User: The target is a bacterial DUF3703 domain-containing protein. Where does this 74-residue minibinder sit on it?

Target: MNHDDGSTLTARILEELTLSDLLVESGDLNLAFHHLERAHVLGQASTYQHTRIHWRMLKIAVKQHSAREIWGQIIRIIGASTKTPFGIYPKGNTGRADVWFFKTMPIPEDLQKILAGK

Starting binder: PPPGSPAGRAEQRAEDRRALRPALAAFYALEERVKANYEAVKDSEGLTEDDRQFFQDMFDDFPELKADIAALIQ

Modelled complex:
């Protein structure tokens, strides 16, 4: 049996991104950002998914007028799009600007099941 | 001045603008670096057509996002 974790994981990341986009359209920027945090946890191993997720976070941060989040996301996009040590993130890291770049965070239970291939 | 007063709100906006100026400069650096990184890998076997389209869309968005950030500084 092939555990198609990449396909299932990719589909779940896309679902979180879609929910975030819909919530941005409806003006619920905090909940939209929350779904990007979930996508970030799922997509830490994929350089281009990382860049994609942080780009969306930056757009939301600009709409929120949050200087700290804007700055943090810019740094993270640069790191995610290069072959630097910043492309390796600790498990559970949400990617939010006030989270230490290398901080390990508890992974929500539903995301744990997805990452395990269930 | 008290944070909720007119003077306090004006000071908070001034502090936000001071923080955003380096962020705008960093955004220009981001643009340069991401474009350069993309050029280095655009033909690599591991990059999908969806990835290429994402970067093209991102590059098309740079002018608007720069203007949005700059507007926050004013």
């Amino acid at each position: 049996m092939n555990h198609d974790d990449g396909s299932t994981l990719t589909a779940r990341i896309l679902e979180e991104l879609t929910l975030s986009d819909l919530l941005v359209e409806s003006g619920d920027l905090n909940l939209a950002f929350h779904h990007l945090e979930r996508a970030h946890v799922l997509g830490q191993a994929s350089t281009y998914q990382h860049t994609r997720i942080h780009w969306r976070m930056l757009k939301i941060a600009v709409k929120q007028h949050s200087a700290r989040e804007i700055w943090g996301q810019i740094i993270r996009i640069i790191g995610a799009s290069t072959k630097t040590p910043f492309g390796i993130y600790p498990k559970g890291n949400t990617g939010r600007a006030d989270v230490w770049f290398f901080k390990t965070m508890p992974i929500p239970e539903d995301l744990q099941k997805i990452l395990a291939g269930k | 001045p008290p944070p909720g007063s007119p003077a306090g709100r004006a000071e908070q906006r001034a502090e936000d603008r001071r923080a955003l100026r380096p962020a705008l400069a960093a955004f220009y650096a981001l643009e340069e670096r991401v474009k350069a990184n993309y050029e280095a890998v655009k033909d690599s076997e591991g990059l999908t057509e969806d990835d290429r389209q994402f970067f093209q869309d991102m590059f098309d968005d740079f002018p608007e996002l720069k203007a949005d950030i700059a507007a926050l500084i004013q």

Advisor: On a mostly helical surface, where the target's Trp55, Leu58, Ile74, Ile77 and Ile78 form a hydrophobic patch. The binder covers it with Phe27 and Leu30 from its first helix and Phe54, Met58, Phe62 and Leu65 from its second. Every structure and change in binding here is a prediction, not a measurement. Each variant is built on and compared with the reference, meaning the best design so far.

User: Categorise binder Ala23 to Leu: affinity-enhancing, affinity-reducing, or affinity-neutral.

Advisor: Affinity-neutral, by prediction. In the first helix, Ala23 only grazes the target's Ile70, Trp71 and Ile74. Leucine rests against target Ala67, Ile70 and Trp71, but the fuller contact brings no clear benefit, so alanine stays.

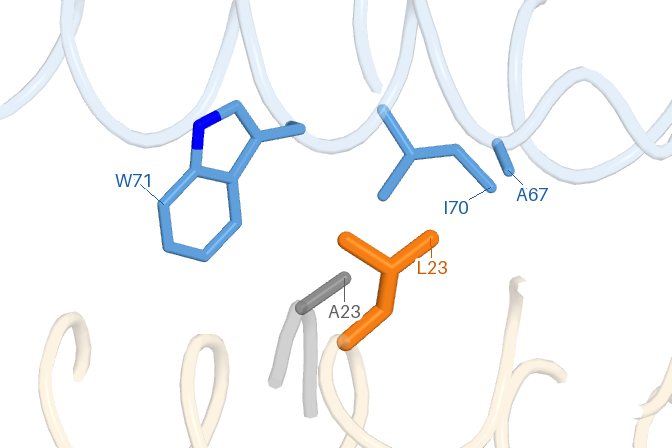
Ala23 to Leu, with the old side chain gray, the new one orange, and target Ala67, Ile70 and Trp71 blue. Dashes in these pictures mark polar contacts in a single prediction; the text counts only contacts that most of the models share.

User: Does Leu30 to Phe leave binding intact?

Advisor: No, it impairs predicted binding. Leu30, in the first helix, nestles among target Ile74, Ile77 and Ile78. With phenylalanine the binder cannot be placed reliably, perhaps because a rigid ring fits poorly among those branched side chains.

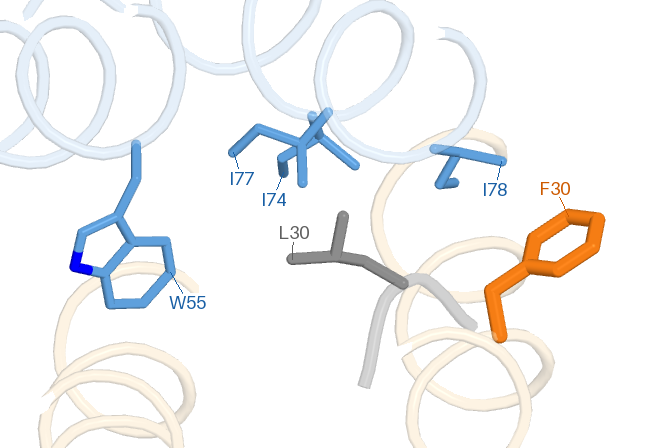
Leu30 to Phe, with target Trp55, Ile74, Ile77 and Ile78.

User: Give me a call on Leu30 to Tyr with Phe62 to Lys: keep, cut, or indifferent?

Advisor: Cut; modelled binding worsens, and the bound arrangement is uncertain. Tyrosine brings a polar-tipped ring to where Leu30 meets the target's isoleucines, while lysine replaces a second-helix ring lying against target Trp55. Either could disrupt hydrophobic packing.

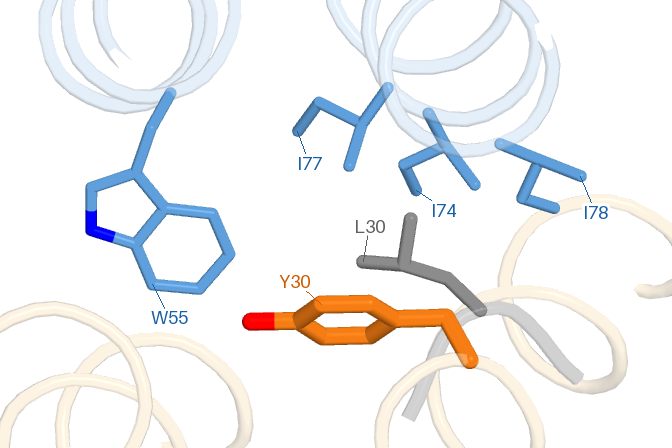
Leu30 to Tyr, with target Trp55, Ile74, Ile77 and Ile78.

User: So if I introduce Ala23 to Arg, does binding go down?

Advisor: Yes, it is predicted to drop, and no dependable complex emerges. Since leucine is tolerated here, the likely trouble is arginine's charge or extra length beside the target's hydrophobic Ile70 and Trp71.

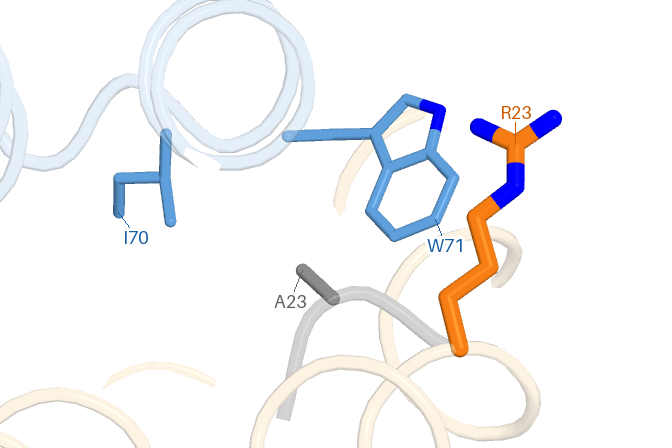
Ala23 to Arg, with target Ile70 and Trp71.

User: Is Ala26 to Gly harmful or helpful?

Advisor: Neither, according to the prediction. The methyl group of Ala26, in the first helix, touches target Trp71, whereas glycine only skims Trp71 and Ile74. That small contact seems dispensable, but the reference keeps it.

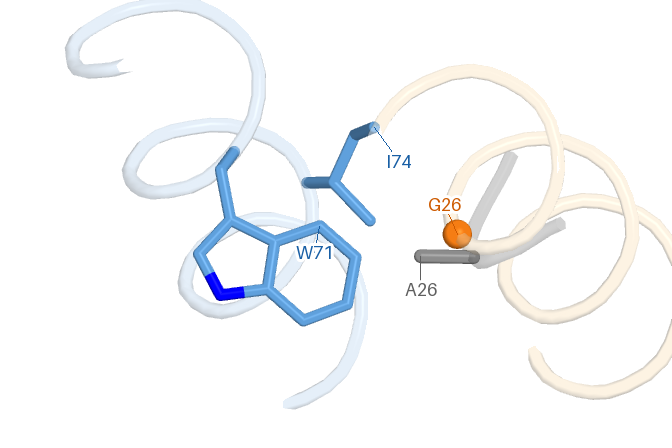
Ala26 to Gly, with target Trp71 and Ile74.

User: Judge the variant with Leu20 to Glu and Val34 to Leu: does binding to the target drop?

Advisor: Yes, computed binding drops. In the first helix, Leu20 leans on target Ala67, and Val34 just reaches target Ile77 and Ser81. A charge at the former or extra bulk at the latter could be responsible, but the variant has no trustworthy structure to help tell which.

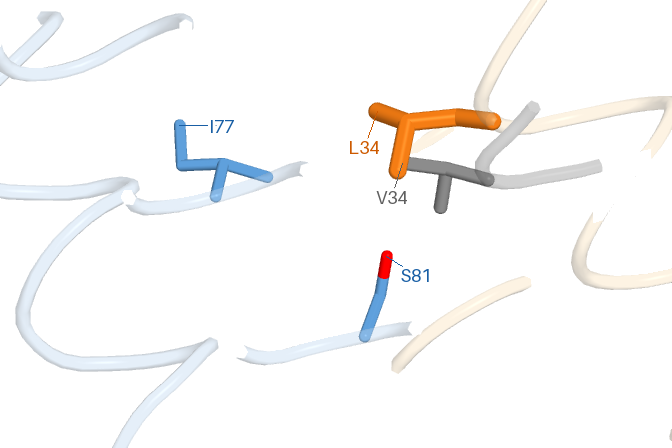
Val34 to Leu, with target Ile77 and Ser81.

User: Categorise Phe54 to Tyr with Phe62 to Lys: affinity-enhancing, affinity-reducing, or affinity-neutral.

Advisor: Affinity-reducing, in the prediction. Both second-helix phenylalanines contact target Trp55, and Phe54 also meets target Thr51 and Arg52. Added polarity around the tryptophan may be costly, though the new geometry is unresolved and neither replacement can be singled out.

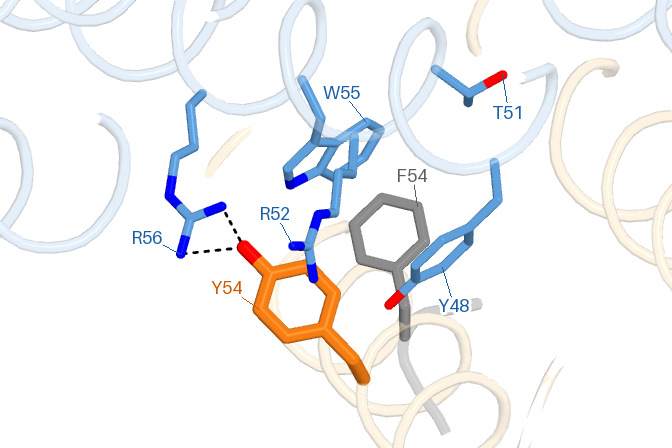
Phe54 to Tyr, with target Tyr48, Thr51, Arg52, Trp55 and Arg56.

User: Does Asp68 to Leu leave binding intact?

Advisor: No, it is expected to impair binding. Asp68, late in the second helix, lightly brushes target Val62. Leucine looks like a natural partner for valine, yet the binder finds no convincing placement. The contacts don't explain this result.

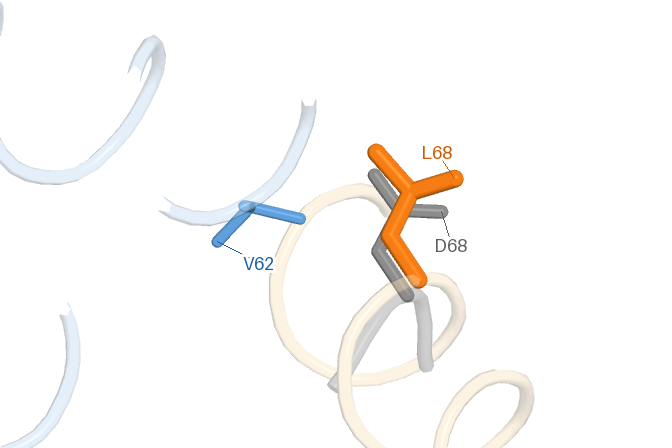
Asp68 to Leu, with target Val62.

User: Give me a call on Asn37 to Arg: keep, cut, or indifferent?

Advisor: Keep; predicted binding improves greatly, and this becomes the reference. Asn37, in the first helix, hydrogen-bonds to the backbone of target Ser81 and touches Thr82, while arginine holds no lasting target contact. Elsewhere, binder Asp61 gains packing against target Lys59, but binder Leu30 and Leu65 lose target Ile74 and Leu58 respectively. These changes offer no clear reason for the gain.

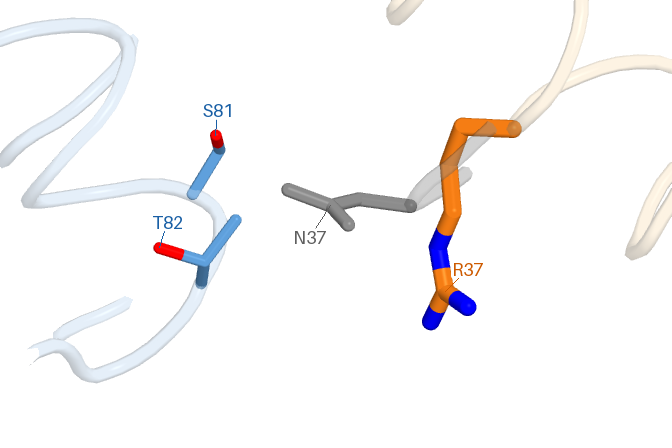
Asn37 to Arg, with target Ser81 and Thr82.

User: So if I introduce Phe54 to Tyr by itself, does binding go down?

Advisor: Yes, it drops sharply in the prediction. The ring still meets target Thr51 and Arg52, but trades Trp55 for Tyr48. Accommodating the added hydroxyl may draw it away from the tryptophan.

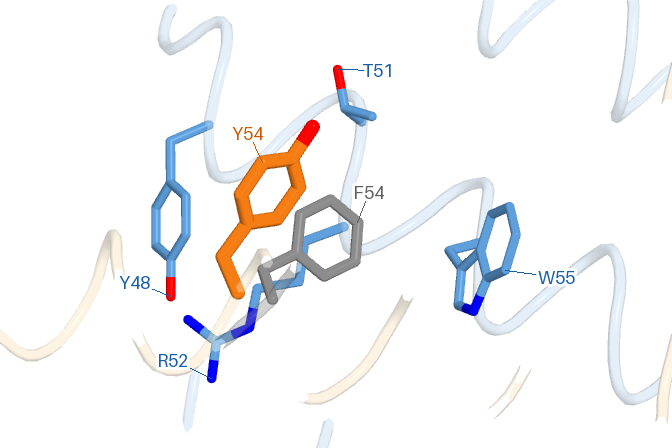
Phe54 to Tyr, with target Tyr48, Thr51, Arg52 and Trp55.

User: Is Leu65 to Asp harmful or helpful?

Advisor: Very harmful, as modelled. Leu65, in the second helix, lies against target Trp55, Lys59 and Val62. Aspartate yields no reliable complex. Burying a short, charged side chain there probably costs more than pairing with the lysine could repay.

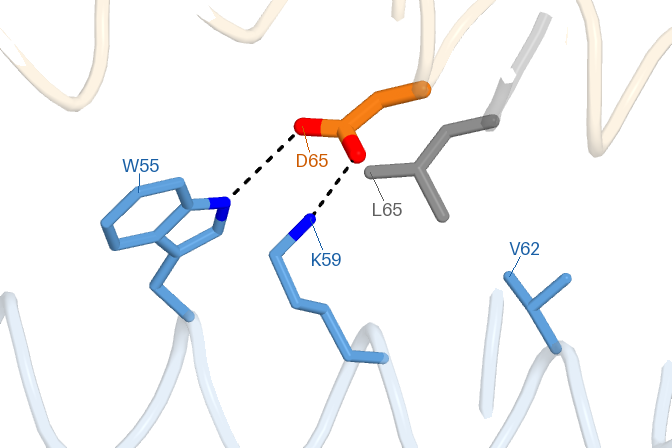
Leu65 to Asp, with target Trp55, Lys59 and Val62.

User: Judge the variant with Arg37 to Asn and Asp51 to Met: does binding to the target drop?

Advisor: No, predicted binding climbs, making this the reference. Asp51, in the second helix, touches target Tyr48 and forms a salt bridge with Arg52. Methionine gives up the bridge and settles against target Tyr48 and Phe86, aromatic rings that plausibly suit its flexible, nonpolar chain. The binder shifts, and its restored Asn37 now meets target Pro85.

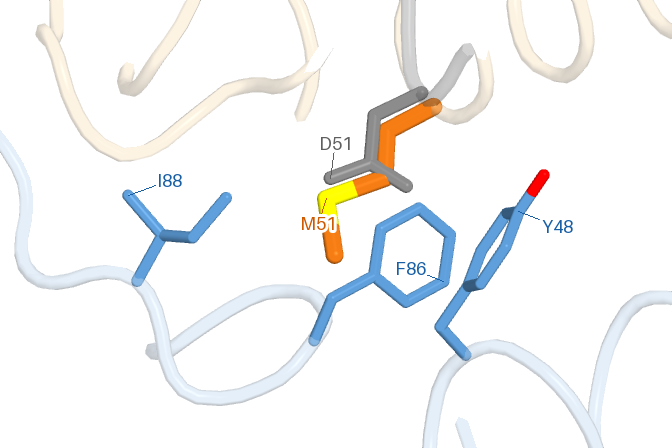
Asp51 to Met, with the old binder overlaid on the new pose, beside target Tyr48, Phe86 and Ile88.

User: Categorise Pro22 to Gly with Leu30 to Val: affinity-enhancing, affinity-reducing, or affinity-neutral.

Advisor: Affinity-reducing, as computed. Pro22, in the first helix, now rests on target Pro108, whereas glycine only grazes target Trp71. Valine retains leucine's partners, target Ile77 and Ile78. Binder Phe54 and Ile69 lose target Thr51 and Ile70 respectively, and binder Asp61 loses its hydrogen bond to target Trp55. Together the replacements seem to loosen the wider interface.

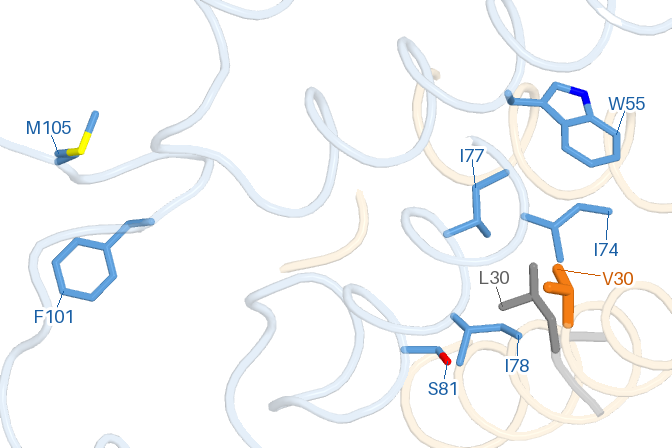
Leu30 to Val, with target residues including Ile74, Ile77 and Ile78.

User: Does Phe54 to Leu leave binding intact?

Advisor: No, it severely impairs modelled binding. Phe54 now touches target Tyr48, Thr51, Arg52, Trp55 and Phe86, and leucine misses the last two. The first helix gains contacts with target Ile74 and Ile78 but loses others with Ala67 and Ile70, and binder Asp50 loses its backbone hydrogen bond to target Tyr48. Hydrophobicity alone appears insufficient here.

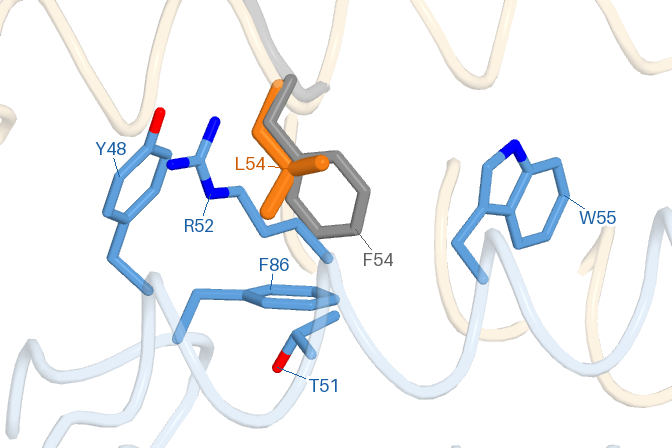
Phe54 to Leu, with target Tyr48, Thr51, Arg52, Trp55 and Phe86.

User: Give me a call on Arg33 to Ile: keep, cut, or indifferent?

Advisor: Indifferent; predicted binding is flat, so the reference stands. Arg33, in the first helix, reaches target Ser81, Phe101 and Met105. Isoleucine retains only Ser81, suggesting that the longer reach adds little.

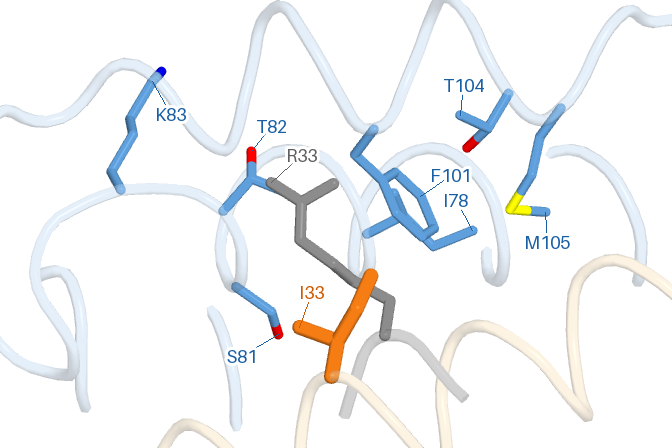
Arg33 to Ile, with target residues including Ser81, Phe101 and Met105.

User: So if I introduce Phe62 to Gly, does binding go down?

Advisor: Yes, a steep drop is predicted. Glycine leaves almost none of the ring's contact with target Trp55, and may also weaken the helix. The binder shifts, and its Asn37, Asp50 and Phe54 lose interactions with target Pro85, Tyr48 and Trp55 respectively. New contacts, including a salt bridge from binder Asp57 to target Arg52, apparently cannot compensate.

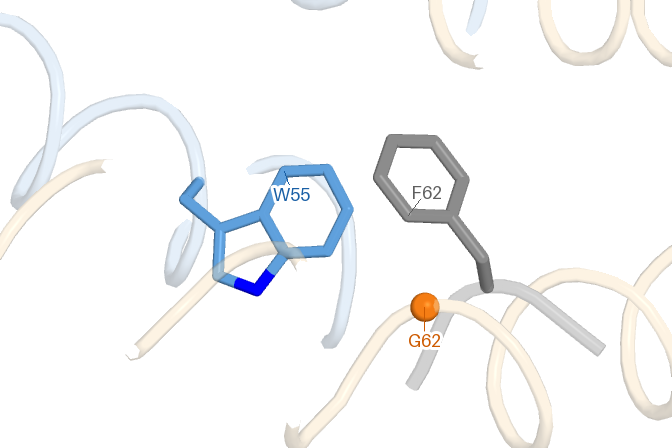
Phe62 to Gly, with target Trp55.

User: Is Arg33 to Ala with Phe54 to Trp harmful or helpful?

Advisor: Strongly harmful, by prediction. Alanine keeps none of Arg33's steady contacts, and tryptophan holds target Tyr48, Thr51 and Arg52 but loses Trp55 and Phe86. The binder moves, parting its Asn37 from target Pro85. An oversized ring is a plausible cause, though neither replacement appears alone.

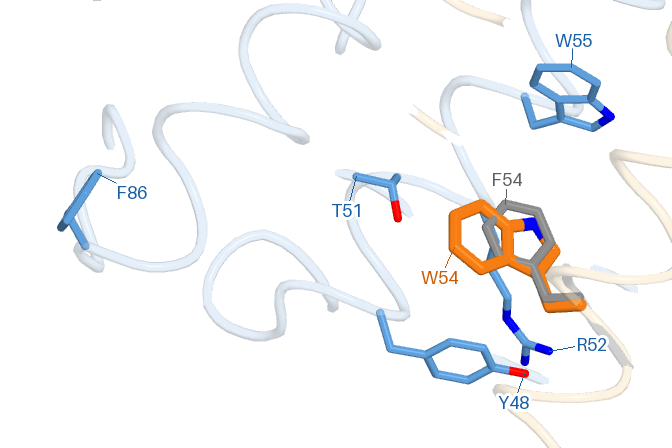
Phe54 to Trp, with target Tyr48, Thr51, Arg52, Trp55 and Phe86.

User: Judge the Glu45 to Lys variant: does binding to the target drop?

Advisor: No, it is expected to hold steady, and the reference is unchanged. This position lies in the loop between the binder's helices, where neither side chain consistently touches the target. That is probably why reversing the charge matters so little.

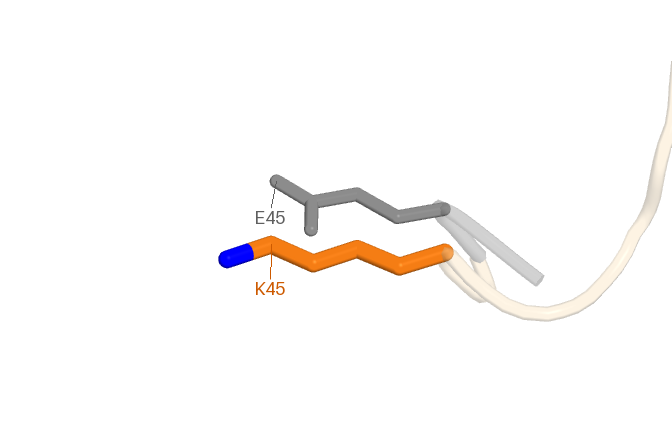
Glu45 to Lys, with no target residue close enough to draw.

User: Categorise Arg33 to Leu: affinity-enhancing, affinity-reducing, or affinity-neutral.

Advisor: Affinity-neutral, as modelled, so arginine stays. Like isoleucine, leucine keeps target Ser81 and lets go of Phe101 and Met105. Neither arginine's charge nor its length seems essential here.

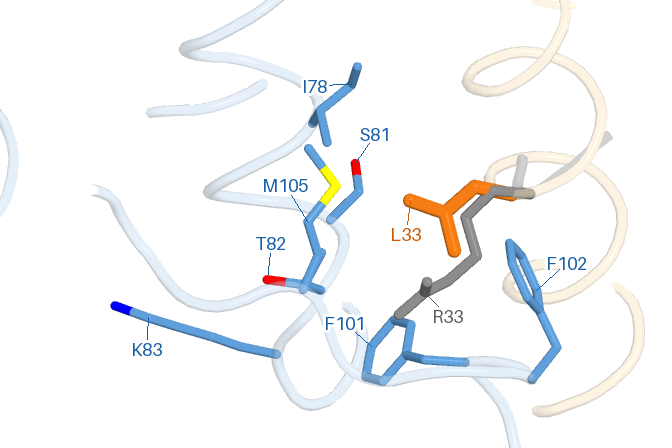
Arg33 to Leu, with target residues including Ser81, Phe101 and Met105.

User: Which design comes out best overall?

Advisor: The reference carrying Met51: PPPGSPAGRAEQRAEDRRALRPALAAFYALEERVKANYEAVKDSEGLTEDMRQFFQDMFDDFPELKADIAALIQ

Its modelled interface is confident, and it is predicted to bind far better than the start. Because position 37 is asparagine again, Asp51 to Met is the only difference and accounts for that overall gain.

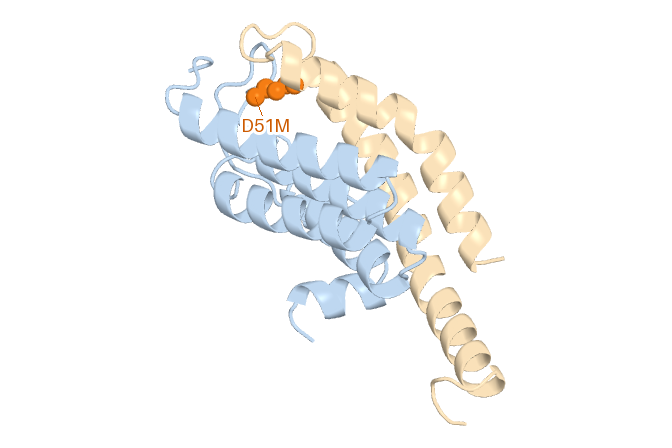
The final complex, with the target pale blue, the binder pale orange, and the Asp51 to Met replacement as orange spheres.

User: What does this target want from a binder?

Advisor: The predictions favor hydrophobic cover for the target's Trp55 and its neighbours, with phenylalanine at binder positions 54 and 62 and leucine at 65. Position 54 looks especially selective, since tyrosine, leucine and, in a paired variant, tryptophan all lose contact with Trp55. Binder Phe27 and Met58 also touch that residue, but no variant tests them.

They also favor methionine over a salt-bridging aspartate at binder position 51, against target Tyr48 and Phe86, and leucine at 30, against target Ile77 and Ile78. Arginine at 37 is favored alongside Asp51 for unclear reasons, and is untested with Met51. Binder positions 26, 33 and 45 tolerate the single replacements tried, and 23 accepts alanine or leucine.

The predictions argue against aromatic rings at 30, arginine at 23, aspartate at 65, leucine at 68 and removing the ring at 62. They favor nonpolar side chains whose size and shape match each part of the site.